# Fitting a helical minibinder to a YCII-related protein

A surface that mixes oily side chains with charges and exposed backbone sets a binder two tasks: cover the nonpolar patches, and supply partners for the polar groups that lose their water. Here that surface belongs to a YCII-related domain-containing protein from Myxococcales, and the binder has 69 residues. Every structure is modelled, and each effect on binding is a computed judgment of the interface, never a measurement.

Target sequence: MRFIVMHKVDAKMEAGGPPDRKIIDDMGALVQGSLKDGVFLNGAGLHRSSRRVRLEVDRGGAGLSAVSGPYEGRNELVSGLVMISARSLDAAVEHAKTVSSSLGGAEVEVGPVVEPWDLGLMTKPGAAPERFLLLCKSTPADEAGHGGARHAAAARALSARLGDDGAVLAAESLAPAEKGSRLASASNGKRWWVDGPFAESKELIAGFSILQLPSKAEALAWADRYAAILGDNEVDVRELNDR

Starting binder: SPYQKINRFLLSVFYSYYWVEHMGEKITKEDLEDMERTFTELAPYFTDGERELYDSVYEKILKKFEEQQ

Co-folded model of the target and the binder:
């Protein structure tokens, strides 16, 4: 089974600083071990919200507006994820309009991916690609279980249009939120999992990990380790749609 | 899809470099051979930018392997 673990904004990263080196090292150890075990399939962080753009449906539903960050931490459920290469954030926003249109006008948030050289882990190669993440906000059709075919069609439409302007590097659709769980915490440090559907969160998505594991229980155990490294971040575990 | 395999492969290559460079782990000849084999299998699907990223990281890994010998 495939799962996505999503963590929410770290206030330090949203302020524009890198994470503590211990967090980078501990996350690196978890990911490296999980890669060797065939458990970790994909993952990335996003830069702070001041570097993001949202395609929002205009009041009255007639069109889309591009709204630059920063955001006040308002977050909706995600139903789809597309990673692309593109020449710039502006180009990635234009590509996101194709995805939004293919989904019937869904809101899409676009942000640059955090690369290893953004964290000081290596020097940027001269021709290194710029990568962007497109977060598709959930619709009633997605929460009704129709997301798999919808998001697959959107990714195909985008791929057909990209030409020399970029590539689709990954495309995923999420199962309904009622199948997922959210890590809750109290001020005393106690943590527990709450089953979906989720209440709205004011926290932005800051990163994700895609896992291959036999069960949701194992995905929650992995996500417990993930959350312990990150500290107080809100964490969601969602099933990915498979065929 | 070859694009998902490339992304996973590049992640694996980077984390192998990171672990050797920053955590003091040793890289084996078998690790290098596995990287070269996987690169050869996926090479037709690499973009020029992905190829340059792989070559840059692999060169650093190879240098560390030679230093450990």
């Amino acid at each position: 089974m495939r799962f996505i673990v999503m963590h929410k904004v770290d206030a330090k990263m949203e302020a524009g600083g890198p994470p503590d080196r211990k967090i980078i090292d501990d996350m690196g150890a978890l990911v490296q071990g999980s890669l060797k075990d065939g458990v970790f399939l994909n993952g990335a962080g996003l830069h702070r919200s001041s570097r993001r753009v949202r395609l929002e449906v205009d009041r009255g539903g007639a069109g889309l507006s591009a709204v630059s960050g920063p955001y006040e931490g308002r977050n909706e459920l995600v139903s789809g994820l597309v990673m692309i290469s593109a020449r710039s954030l502006d180009a990635a926003v234009e590509h996101a309009k194709t995805v939004s249109s293919s989904l019937g006008g869904a809101e899409v948030e676009v942000g640059p991916v955090v690369e290893p050289w953004d964290l000081g882990l290596m020097t940027k190669p001269g021709a290194a690609p710029e990568r962007f993440l497109l977060l598709c906000k959930s619709t009633p059709a997605d929460e009704a279980g129709h997301g798999g075919a919808r998001h697959a069609a959107a990714a195909r439409a985008l791929s057909a249009r990209l030409g020399d302007d970029g590539a689709v590097l990954a495309a995923e659709s999420l199962a309904p939120a009622e199948k997922g769980s959210r890590l809750a915490s109290a001020s005393n440090g106690k943590r527990w999992w709450v089953d979906g559907p989720f209440a709205e969160s004011k926290e932005l998505i800051a990163g994700f990990s895609i896992l291959q594991l036999p069960s949701k229980a194992e995905a929650l155990a992995w996500a417990d380790r993930y959350a312990a490294i990150l500290g107080d971040n809100e964490v969601d575990v969602r099933e990915l749609n498979d065929r | 899809s070859p694009y998902q395999k490339i992304n996973r492969f590049l992640l694996s290559v980077f984390y192998s470099y990171y672990w050797v460079e920053h955590m003091g782990e040793k890289i084996t000849k078998e690790d290098l051979e596995d990287m070269e084999r996987t690169f050869t299998e996926l090479a037709p699907y690499f973009t020029d930018g992905e190829r340059e990223l792989y070559d840059s990281v692999y060169e650093k890994i190879l240098k560390k392997f030679e230093e450990q010998q």

The binder's first helix lies across the site, with F14 against target P116, L121 and M122, and Y15 against target G28, V31 and L35. Its third helix meets the target loop around M122 and A127.

## M23L

Binder M23, on the first helix, rests against target D25. According to the prediction, M23L makes the binder far better at holding the target. Leucine keeps that contact and adds target A29, while binder Y18 now packs against D25. A shorter, branched side chain may fit this helical surface more snugly than flexible methionine. The mutation is kept.

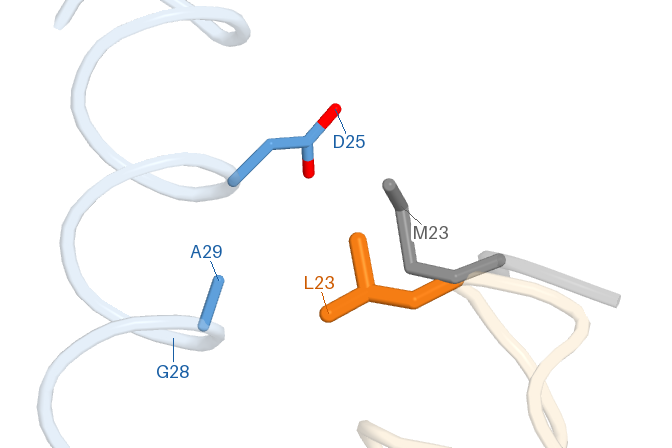
M23L beside target D25, G28 and A29, with the old side chain gray, the new one orange and target residues blue. Only one of the repeated predictions is pictured each time, with dashes for its possible hydrogen bonds; the text follows the consensus of the predictions, so the two can differ.

## H22M

Binder H22 hydrogen-bonds to target R21 and the backbone of L121, and also leans on L121. With H22M, the predicted hold on the target loosens. Methionine preserves the packing but loses the hydrogen bonds, which suggests that this position needs polar atoms as well as bulk. H22 stays.

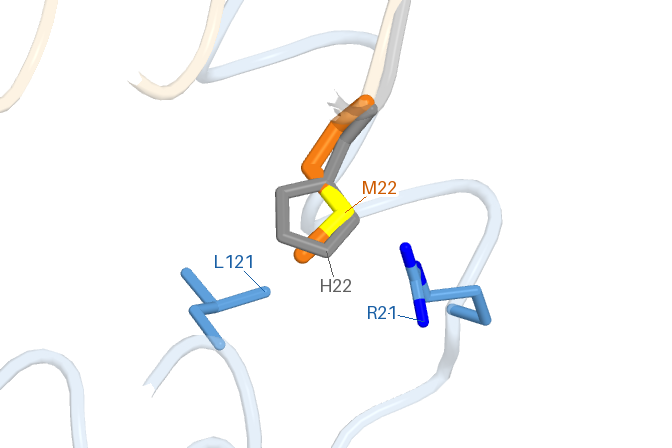
H22M with target R21 and L121.

## R8S + W19H

In the first helix, R8 hydrogen-bonds to the backbone of target L41, and W19 covers target A29 and Q32. Given R8S + W19H, the variant is expected to fall far short of the best design so far. Serine still bonds to L41, but histidine reaches only Q32, and binder Y3 and Q4 leave target A167, L169 and A170. Losing the broad tryptophan ring may matter, although the mutations cannot be judged separately. Both are dropped.

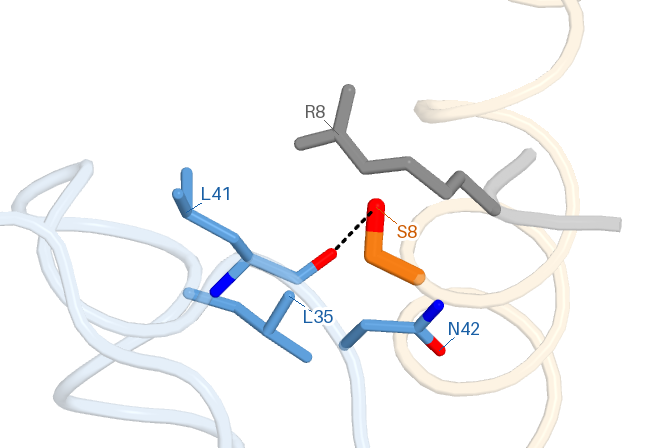
R8S near target L35, L41 and N42.

## L11V + L23S

Binder L11 sits against target F40 and N42, and L23 against D25 and A29. For L11V + L23S, computed binding is weaker than that of the best design so far. Valine only grazes its neighbors, serine makes no lasting contact, and binder H22 loses its bond to the L121 backbone. Either shortened side chain could be responsible, and neither is kept.

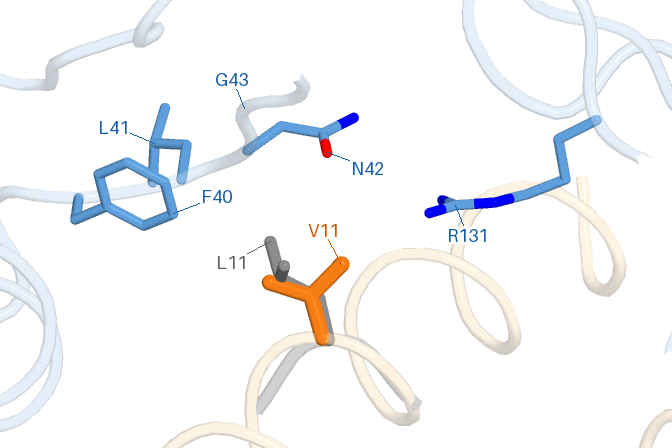
L11V among target F40, N42, G43 and R131.

## D34E

D34, on the binder's second helix, has no persistent contact with the target. The prediction finds the binder no better or worse with D34E. Glutamate keeps the charge and likewise stays clear of the target, which probably explains the indifference. D34 remains.

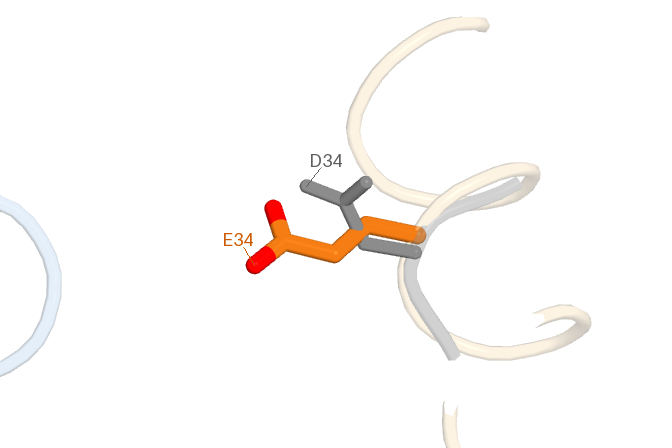
D34E, with no target residue near enough to be drawn.

## R8W

This mutation replaces only binder R8, the partner of the target's L41 backbone. With R8W, the modelled hold loosens sharply. No reliable bound arrangement emerges, so the new contacts are unknown. A rigid, bulky ring may be hard to accommodate where flexible arginine fits. R8 is retained.

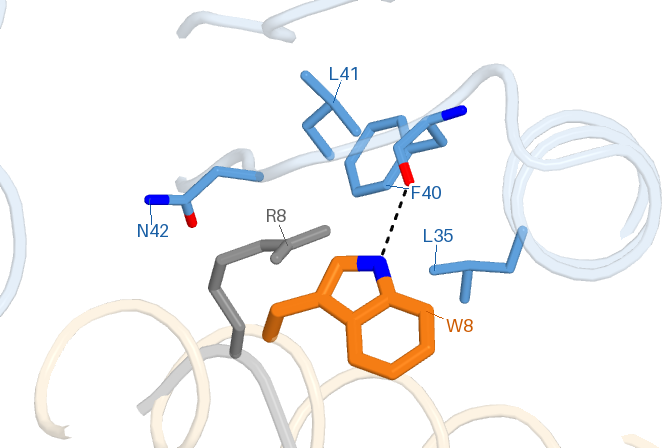
R8W near target L35, F40, L41 and N42.

## L11I + E52Q

Binder L11 contacts target F40 and N42, while E52, on the third helix, hydrogen-bonds to the backbone of A127. Given L11I + E52Q, the variant is expected to bind far less well than the best design so far. Both new residues keep those partners, though binder Y3 and Q4 again lose theirs. The contacts do not clearly explain so large a drop. Altered branching at 11 or lost charge at 52 could contribute, and both mutations are discarded.

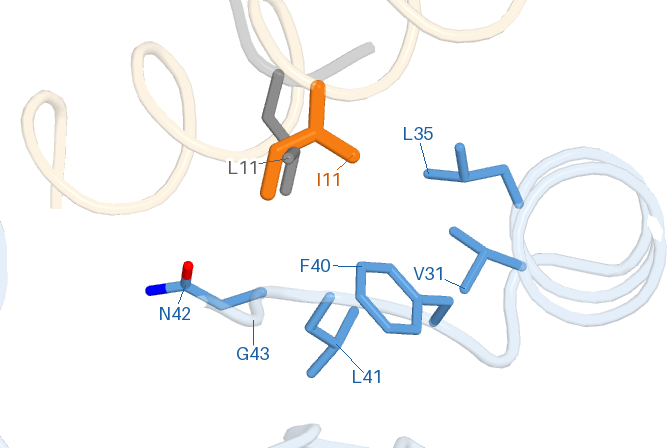
L11I among target V31, L35, F40 and N42.

## L23K

Binder L23 lies against target D25 and A29. Predicted binding of the L23K variant is about on par with the best design so far. Lysine gives up A29 but forms a salt bridge with D25, plausibly an even trade. Y3 and Q4 lose their contacts here too, so that loss alone need not be costly. With no clear gain, L23 stays.

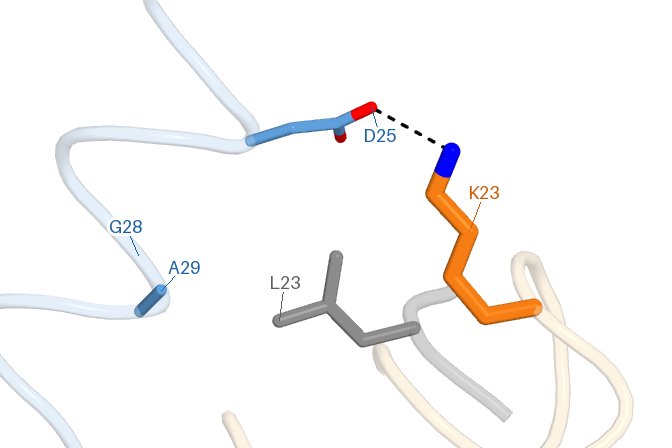
L23K beside target D25, G28 and A29.

## Y18H

Binder Y18 hydrogen-bonds to target D25 and packs against I24, D25, G28 and L121. According to the prediction, Y18H makes the binder better at holding the target. Histidine keeps all of this except I24, and binder L11 gains contact with target G43. The smaller ring may let the helix settle closer while still satisfying the aspartate. Y18H is carried forward alongside M23L.

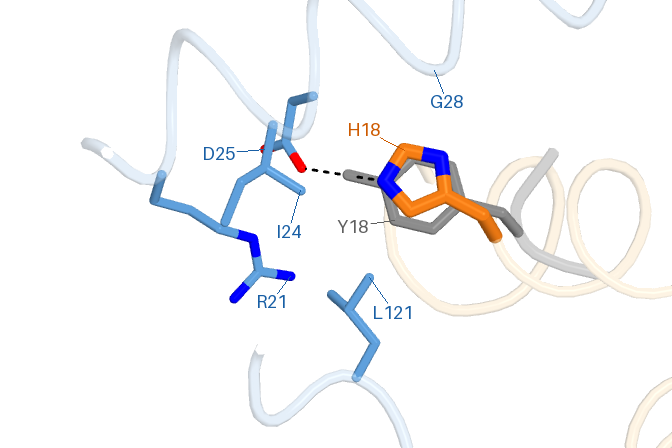
Y18H among target R21, I24, D25, G28 and L121.

## W19P

Binder W19 spans target A29 and Q32. With W19P, the computed hold becomes much looser. Proline touches only Q32, and binder Y17 and H22 lose their bonds to the L121 backbone. Proline lacks the amide hydrogen needed within a helix, so it probably distorts this stretch as well as covering less surface. W19 is retained.

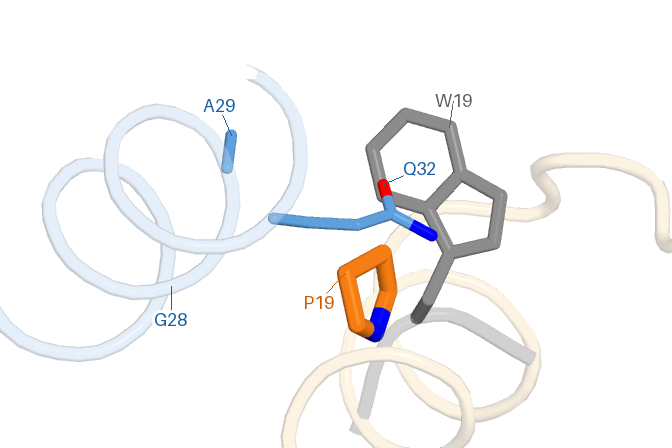
W19P facing target G28, A29 and Q32.

## Y17Q

Binder Y17 hydrogen-bonds to the backbone of target L121 and packs against M122. Given Y17Q, the variant is expected to trail the best design so far by a wide margin. Glutamine merely brushes L121. Although it can form hydrogen bonds, it seems to lack the reach and flat surface that tyrosine offers this loop. Y17 stays.

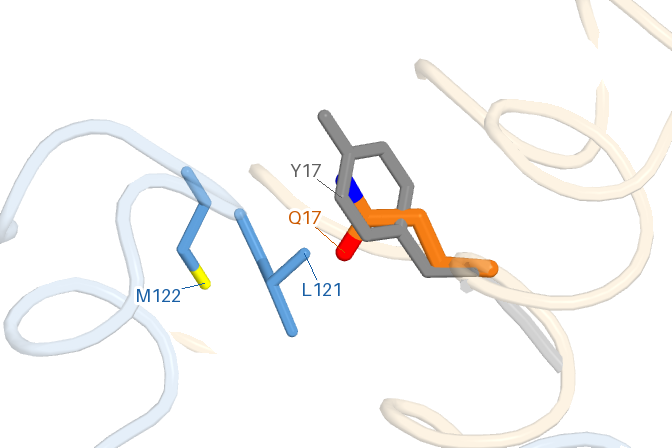
Y17Q beside target L121 and M122.

## Y17I

The same tyrosine, partner to target L121 and M122, now becomes isoleucine. Predicted binding of the Y17I variant is far weaker than that of the best design so far. Isoleucine makes no sustained contact, binder H18 loses its bond to D25, and L11 slips from L35 and G43. Neither substitute at 17 engages the loop well, suggesting a need for the long aromatic side chain. Y17 is again retained.

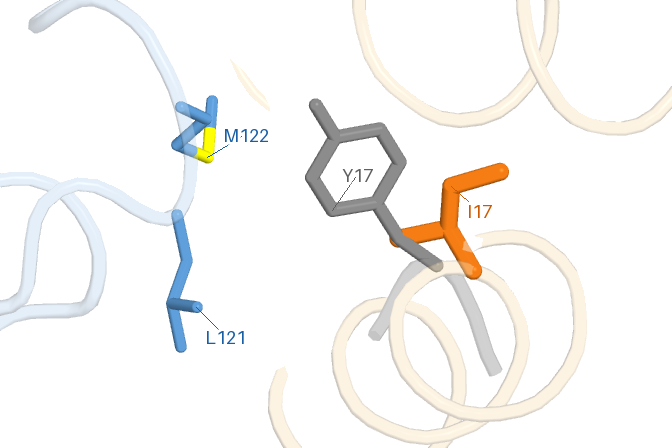
Y17I beside target L121 and M122.

## G49F

G49, on the binder's third helix, only skims target A127, A128 and P129. In the prediction, G49F leaves the binder about as good at holding the target as before. Phenylalanine packs against P125, A128 and P129, but binder L11 loses L35 and G43, and Y17 loses its backbone bond. Gains at one spot may be offset elsewhere. G49 remains.

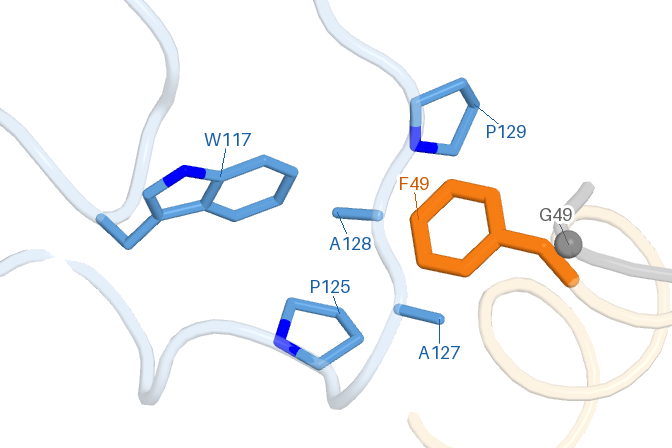
G49F near target W117, P125, A127, A128 and P129.

## H22Q + L23K

Binder H22 links target R21 and L121, while neighboring L23 touches D25 and A29. With H22Q + L23K, the predicted hold loosens greatly, and no trustworthy bound structure is obtained. L23K alone was neutral, so suspicion falls on H22Q. That comparison preceded Y18H, however, and the combination could be at fault. Both mutations are dropped.

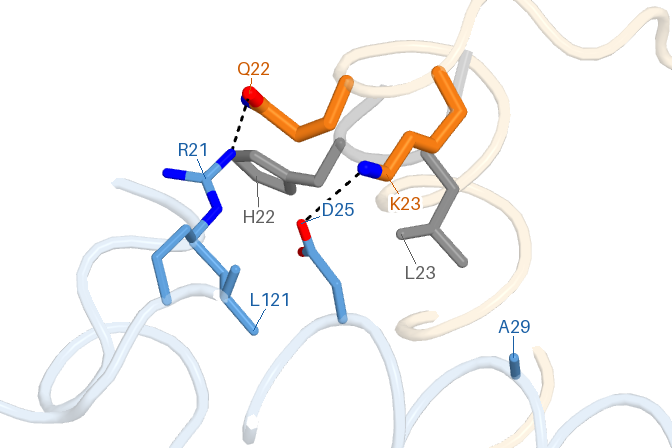
H22Q + L23K near target R21, D25, A29 and L121.

## Y3P + Q4M

At the start of the first helix, binder Y3 touches target A167, and Q4 touches L169 and A170. Given Y3P + Q4M, the variant is expected to surpass the best design so far. Proline keeps A167, while methionine contacts V168 as well as L169 and A170. Methionine plausibly suits this nonpolar strand, and proline is tolerated far more readily in a helix's first turn than further along. Their separate contributions are unknown, and both are kept.

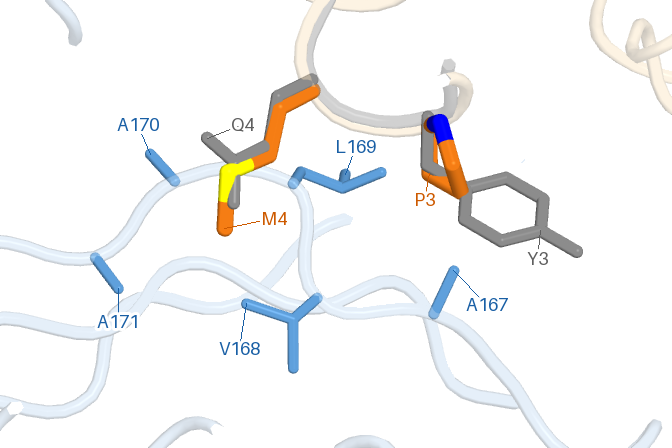
Y3P + Q4M along the target strand from A167 to A171.

## The resulting design

The best design overall combines Y3P + Q4M + Y18H + M23L. It has a confidently modelled interface and is predicted to bind far better than the starting binder.

Final binder: SPPMKINRFLLSVFYSYHWVEHLGEKITKEDLEDMERTFTELAPYFTDGERELYDSVYEKILKKFEEQQ

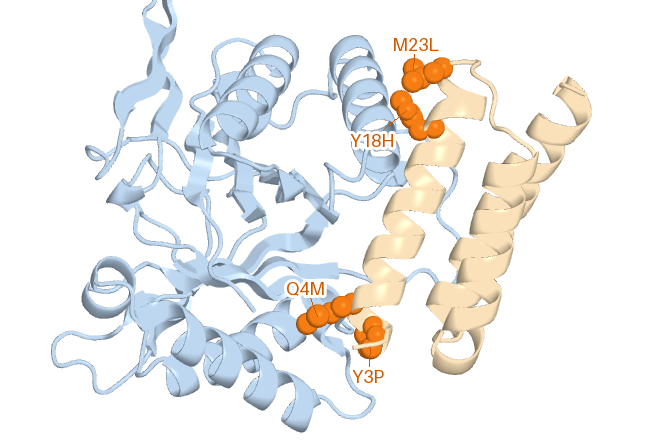
The final complex, with the target pale blue, the binder pale orange and the mutated side chains as orange spheres.

## What the target wants

The predictions favor an interface carried by the first helix, with nonpolar side chains on the oily patches. Binder P3 and M4 meet the strand from A167 to A170, leucine at 11 covers F40, and tryptophan at 19 covers A29 and Q32. Position 23 takes leucine, or lysine paired with D25 in the one design that tests it alone. F14, Y15, L53 and V57 add packing, though they are never varied.

Near the target's polar groups, the predictions favor rings that both pack and hydrogen-bond: tyrosine at 17 for L121 and M122, histidine at 18 for D25, and histidine at 22 for R21 and L121. Binder N7 bonds to R131, and E52 to the backbone of G126 and A127.

They disfavor tryptophan at 8, proline at 19, and loss of the rings at 17 or 22. Shortening 11 and 23 together also fares poorly, while a longer acid at 34 or added bulk at 49 brings no predicted gain.